Q: The target is a bacterial Roadblock/LAMTOR2 domain-containing protein: MGGRDPVHLFDKLTANSPFLGAVVLDAQGLVLAGSLDLGEARAELLGAILNTAVAEARRTTELLGLGAWDGLLMDCADATLHVSALDDETVVLLAAGTDAPAGWIVRTAERARELARSFMEVTT

The starting binder is a nanobody: QVQLQESGGGLVQAGGSLRLSCAASGRGFKVLIMGWYRQAPGKERELVATIDLLLFPEYADSVRGRFTIARDNAKNTVYLQMNSLNPEDTAVYYCNAHVLLVATRSVDDYWGQGTQVTVSS

Predicted structure:
Amino acid sequence: MGGRDPVHLFDKLTANSPFLGAVVLDAQGLVLAGSLDLGEARAELLGAILNTAVAEARRTTELLGLGAWDGLLMDCADATLHVSALDDETVVLLAAGTDAPAGWIVRTAERARELARSFMEVTT
Amino acid sequence: QVQLQESGGGLVQAGGSLRLSCAASGRGFKVLIMGWYRQAPGKERELVATIDLLLFPEYADSVRGRFTIARDNAKNTVYLQMNSLNPEDTAVYYCNAHVLLVATRSVDDYWGQGTQVTVSS
């Protein structure tokens, strides 16, 4: 089962509680790397996160003149999600259990973004 | 191909120190996370310490405060400084690298051959 699978990109970073995984997503919600253990993770949910939350965050920060958006933390019933800007069309989604301190999630998201940046910068 | 070359193991008396080194060599890869695992006889391999590209370390509770992991990104080399060693630290220590392969954009783990650390009382 060795091989050419970017699904393992975040395995070391998110190996332990409270983290449930991380993924790199494109603008259509396609998973480019990583994996999430959110029970029933679906393309529709991932796409909605990108199309709805990120678009509104970009609009809001532009209107306020606070610079480009950098990240978004969302508390959900069963998880906390962090979405980090990676480039114009891609983001990194990090998921954690609801008991995770927000500062820890944000620091882990910074580490995830660096792994994702390394992944995206590789050329064939 | 990625090859890991370990050094620094050996025999030491309790209370002593050792420094392990592991260098990743080859072409067409980027090392994302490096670390050390250990396996004592009759036990499963366990995490000792890891360090990522941003130089954030993680440690097993059993070694925290006694061991220090460091990484030289320019040399693709990880070091483990082990202080205040006790007999319970006796194990084979394995270098691990979590690696992004450039040609395929796949992520795989590579392991060293292991180096014996023996702490005598």

How does it sit on the target?

A: It lies against helices and loops near both ends of the target chain. Numbered sequentially, its CDR2 residues Asp52 and Glu58 form salt bridges with target Arg111, while CDR1 meets target Leu115 and Ser118. CDR3 covers target Leu9, Phe119 and Val122, and its Asp109 pairs with target Lys12. All structures and binding effects here are predictions, not experimental findings.

Q: What comes of changing binder aspartate 52 to histidine, leucine 100 to isoleucine and aspartate 109 to alanine?

A: Predicted affinity falls sharply, so the starting design remains the incumbent, the best so far. Binder Leu100 rests on target Phe119 and Val122, but the mutant cannot be placed reliably. Removing two salt-bridging acids is a plausible cause, though no replacement is isolated.

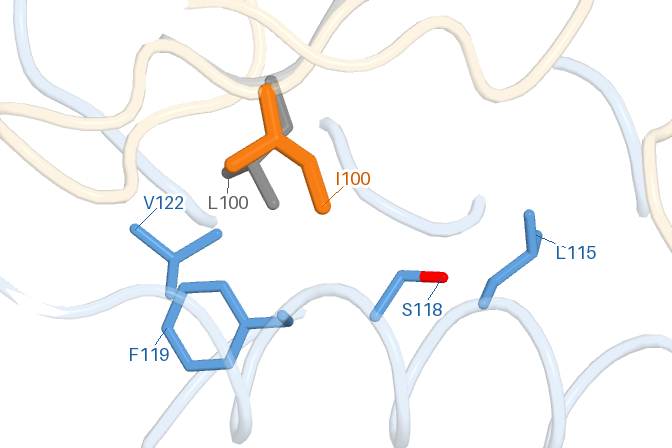
Binder leucine 100 to isoleucine is overlaid on the earlier pose near target Phe119 and Val122, with the old side chain gray, the new orange and the target blue. Here and below, any dashes link polar atoms that lie close in one sampled model; the discussion ignores those that don't recur across predictions.

Q: What about histidine 98 to glutamine with leucine 100 to tyrosine?

A: The pair is predicted to be strongly deleterious. Binder His98 hydrogen-bonds to the backbone of target His8 and Leu9, whereas the mutant has no dependable pose. Glutamine may cover that surface poorly, or tyrosine may crowd target Phe119.

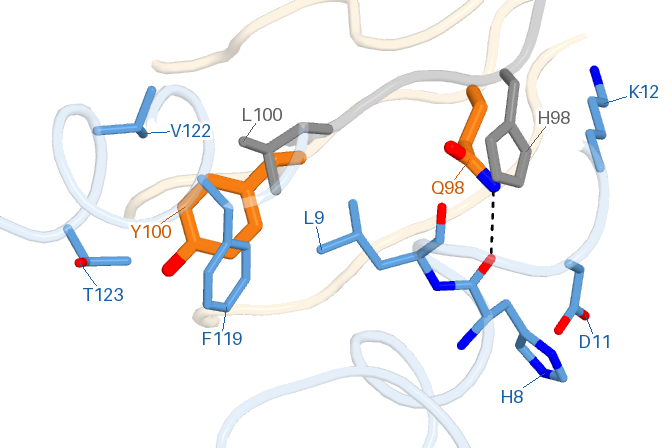
Binder histidine 98 to glutamine and leucine 100 to tyrosine appear with target His8, Leu9 and Phe119.

Q: And valine 102 to threonine?

A: It outperforms the start in silico and becomes the incumbent. Both side chains touch target Val122, which binder Arg105 now reaches too. Threonine keeps valine's branched shape while adding a hydroxyl, which may suit this spot beside the target's tail.

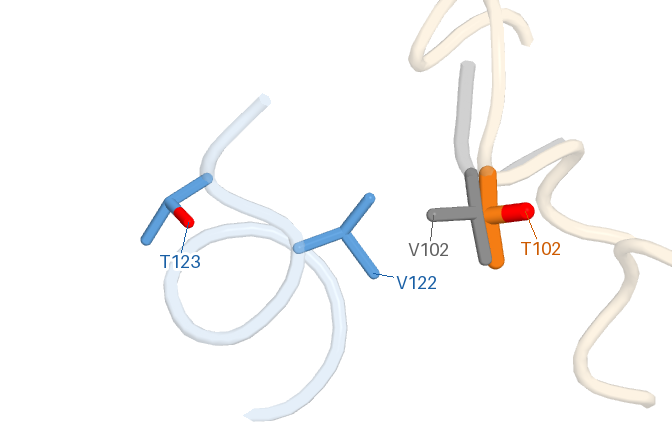
Binder valine 102 to threonine is shown beside target Val122 and Thr123.

Q: How about aspartate 52 to asparagine, histidine 98 to tyrosine and valine 107 to tyrosine?

A: This mutant is far less likely to bind, by the model, and its placement is uncertain. Asparagine lacks the charge that pairs with target Arg111, and two tyrosines may overfill the space by target His8 and Leu9, where binder Val107 normally lies.

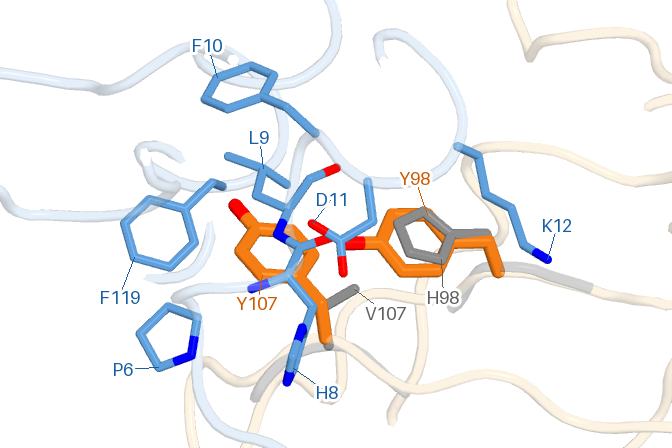
Binder histidine 98 to tyrosine and valine 107 to tyrosine are overlaid on the earlier pose near target His8, Leu9 and Lys12.

Q: What does leucine 54 to valine do?

A: It is predicted to be neutral and is not kept. The shorter side chain retains target Glu114 but loses Arg111, while binder Leu53 shifts from target Glu114 to Leu115. Leucine's extra reach at position 54 seems dispensable.

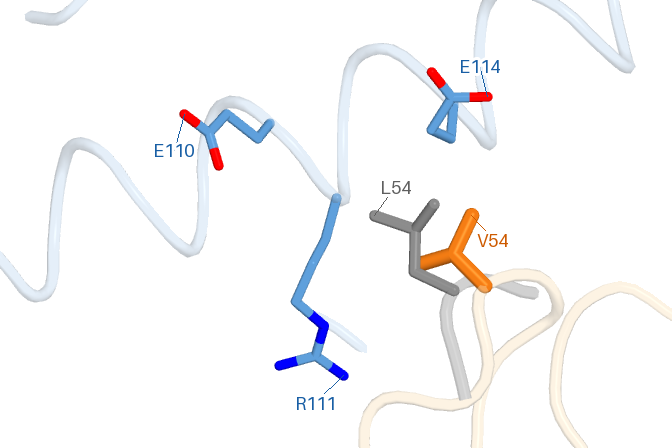
Binder leucine 54 to valine appears with target Arg111 and Glu114.

Q: And valine 107 to isoleucine, aspartate 108 to histidine and aspartate 109 to serine?

A: Together they underperform badly in silico, leaving no trustworthy pose. In the incumbent, Val107 touches target His8 and Leu9, and binder Asp108 has no lasting partner. Losing binder Asp109's salt bridge to target Lys12 is one possible explanation.

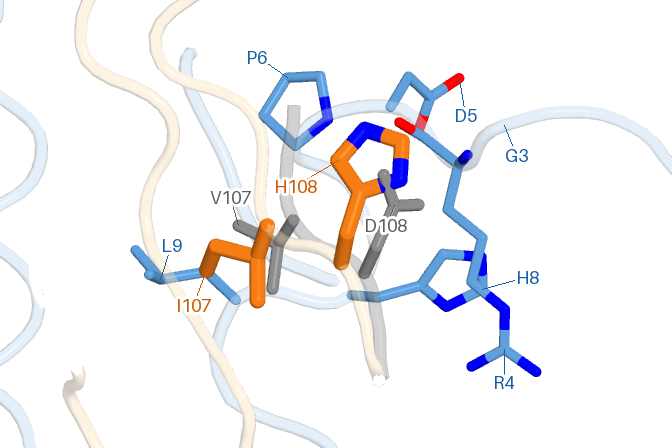
Binder valine 107 to isoleucine and aspartate 108 to histidine are overlaid on the earlier pose near target Arg4, His8 and Leu9.

Q: What about isoleucine 33 to serine, in CDR1?

A: It is predicted to be harmful. Binder Ile33 lies against target Lys12 and Leu115, while the mutant's position is unresolved. Small, polar serine probably cannot supply the same cover for the leucine and the lysine's hydrocarbon stem.

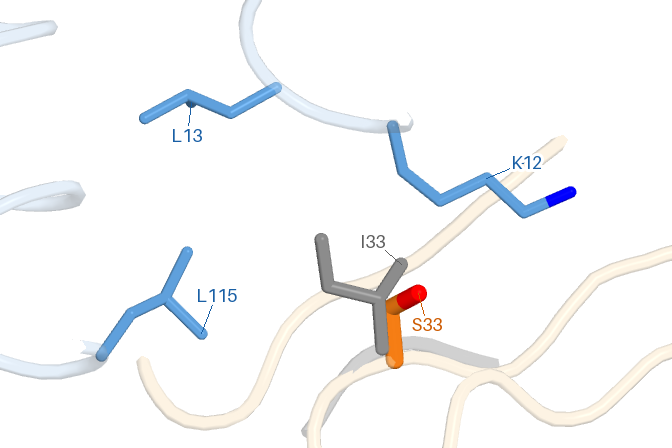
Binder isoleucine 33 to serine is shown with target Lys12, Leu13 and Leu115.

Q: How do isoleucine 33 to leucine, histidine 98 to phenylalanine and serine 106 to glutamate fare?

A: Predicted affinity rises, and all three join Thr102 in the incumbent. Binder Leu33 keeps target Lys12 but loses Leu115. Binder Phe98 gives up histidine's hydrogen bonds and rests on target Leu9 and Lys12. Binder Glu106 meets target Gly3 and Arg4, where serine touches Asp5 in the previous incumbent.

Binder Val107 also gains a backbone hydrogen bond with target Arg4, while framework Tyr37 and Asn96 lose their hydrogen bonds to target Lys12. Nonpolar packing and an acid near the arginine may outweigh the losses, but credit belongs to the set.

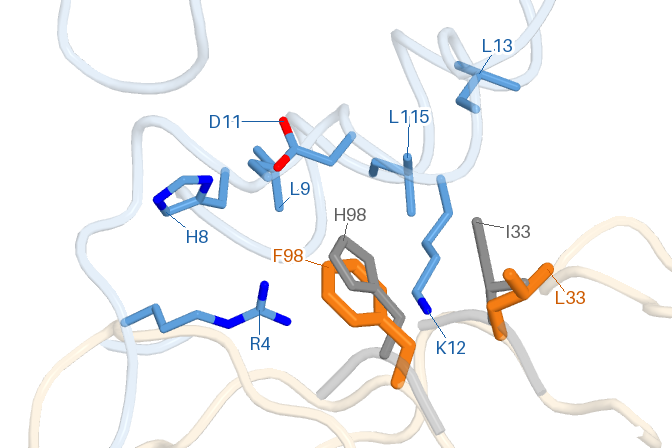
Binder isoleucine 33 to leucine and histidine 98 to phenylalanine appear with target Leu9, Lys12 and Leu115.

Q: What of lysine 30 to arginine, leucine 33 to arginine and asparagine 96 to histidine?

A: The model makes binding much less likely and offers no reliable arrangement. The incumbent's Lys30 hydrogen-bonds to target Ser118, its Leu33 touches target Lys12, and its Asn96 only grazes that lysine. Arginine at position 33 could bring like charges together.

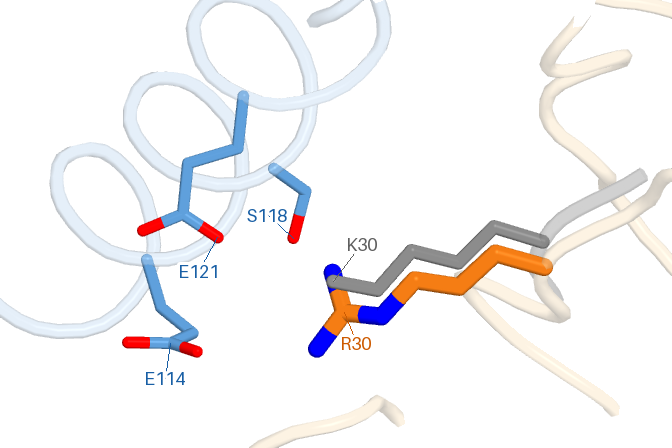
Binder lysine 30 to arginine is overlaid on the earlier pose near target Ser118 and Glu121.

Q: And leucine 32 to isoleucine with glutamate 106 to aspartate?

A: Predicted affinity drops steeply. Binder Leu32 contacts target Leu115, and binder Glu106 contacts target Gly3 and Arg4, but the mutant settles into no clear pose. Branching or reach may matter, although the contacts do not explain so large an effect.

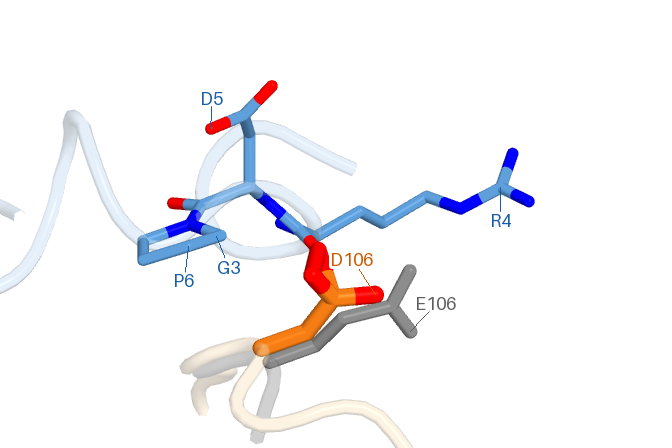
Binder glutamate 106 to aspartate is shown beside target Gly3 and Arg4.

Q: What about leucine 33 to phenylalanine, leucine 54 to methionine and phenylalanine 98 to leucine?

A: This mutant underperforms the incumbent in silico. Binder Phe33 adds target Leu13 and Leu115, binder Met54 keeps leucine's partners, and the framework hydrogen bonds to target Lys12 return. However, binder Leu98 misses target Leu9, and binder Arg105 loses its hydrogen bond to target Phe119's backbone. Such losses may outweigh the gains.

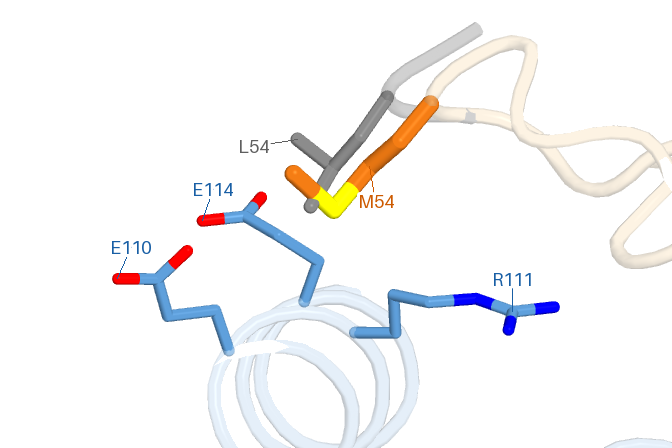
Binder leucine 54 to methionine appears with target Arg111 and Glu114.

Q: What happens with aspartate 109 to tyrosine?

A: It is predicted to be very harmful. The incumbent's Asp109 forms salt bridges with target Arg4 and Lys12, and with tyrosine the binder cannot be confidently positioned. This lone replacement suggests that the site needs a compact, negative side chain.

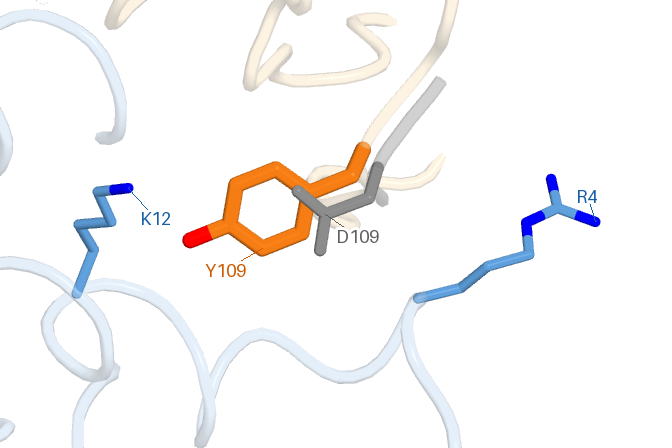
Binder aspartate 109 to tyrosine is shown with target Arg4 and Lys12.

Q: And leucine 54 to valine with leucine 55 to glycine?

A: The pair is predicted to be beneficial and enters the incumbent. Binder Val54 again keeps target Glu114 and loses Arg111, while position 55 has no persistent contact before or after. Binder Leu53 gains target Leu115, and binder Lys30 trades packing against target Ser118 for Val122. Since valine alone is neutral in an earlier background, glycine may help by letting CDR2 adjust.

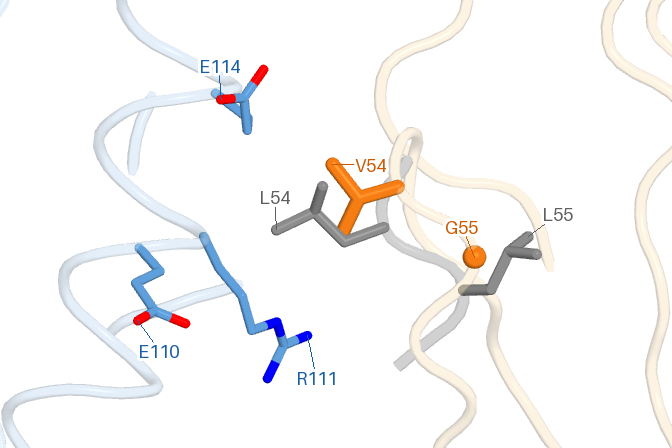
Binder leucine 54 to valine and leucine 55 to glycine appear near target Arg111 and Glu114.

Q: How does glutamate 106 to leucine fare?

A: Predicted affinity falls. Leucine still touches target Gly3 and Arg4, and binder Asp108 gains a hydrogen bond to that glycine's backbone, but binder Lys30 loses target Val122. An acid probably suits the arginine's surroundings better than a hydrocarbon does.

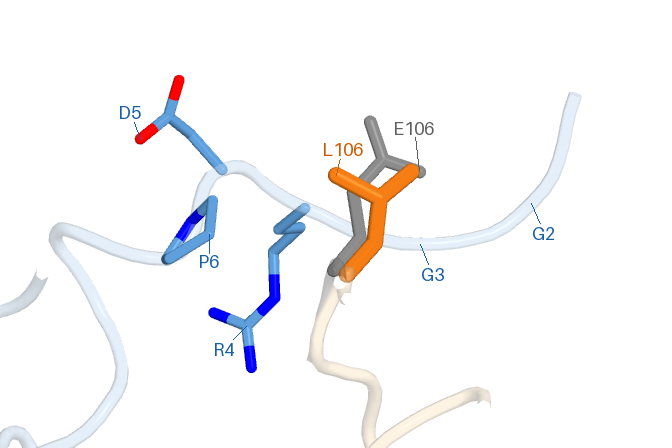
Binder glutamate 106 to leucine is shown beside target Gly3, Arg4 and Asp5.

Q: And leucine 33 to aspartate?

A: It is predicted to be severely deleterious. Aspartate still touches target Lys12, and binder Asn96 regains its hydrogen bond there, but no new salt bridge forms. The likely cost is stripping water from a charge in a spot suited to nonpolar packing.

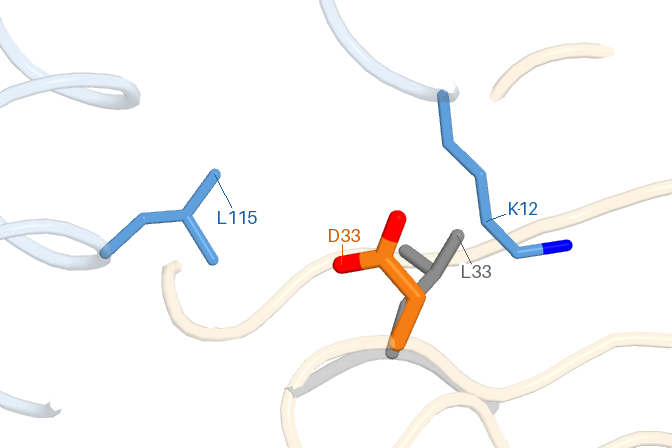
Binder leucine 33 to aspartate appears with target Lys12 and Leu115.

Q: Which design is best overall?

A: The one carrying Leu33, Val54, Gly55, Phe98, Thr102 and Glu106. It far outperforms the start in silico, with moderate confidence in its predicted interface.

Its sequence is: QVQLQESGGGLVQAGGSLRLSCAASGRGFKVLLMGWYRQAPGKERELVATIDLVGFPEYADSVRGRFTIARDNAKNTVYLQMNSLNPEDTAVYYCNAFVLLTATREVDDYWGQGTQVTVSS

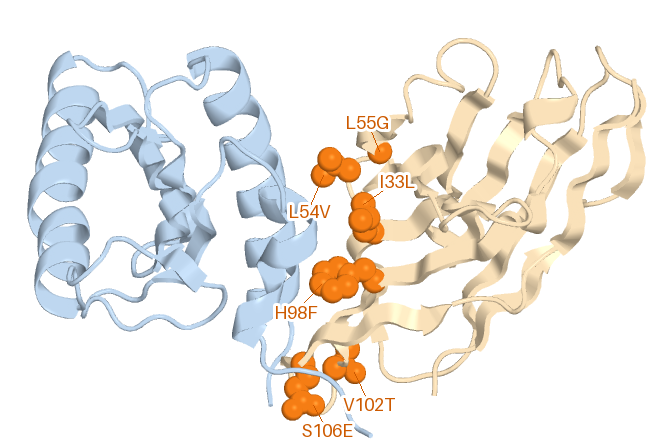
The final complex shows the target in pale blue and the binder in pale orange, with side chains that differ from the start as orange spheres.

Q: What does this target want from a binder?

A: The predictions favor acids facing its basic residues: binder Asp109 at target Arg4 and Lys12, binder Glu106 near that same arginine, and binder Asp52 and Glu58 at target Arg111, though those two are never changed alone. They also favor nonpolar cover, with binder Leu33, Phe98 and Val107 around target Leu9 and Lys12, binder Leu32 and Leu53 on target Leu115, and binder Leu100 on target Phe119. Along the target's tail, binder Thr102 fits and Arg105 supplies hydrogen bonds to the backbone, while CDR2 does well with smaller residues at 54 and 55 together.

They disfavor removing binder Asp109, putting leucine at 106, or making position 33 polar or charged, even with an acid that might seem to complement the target's nearby lysine.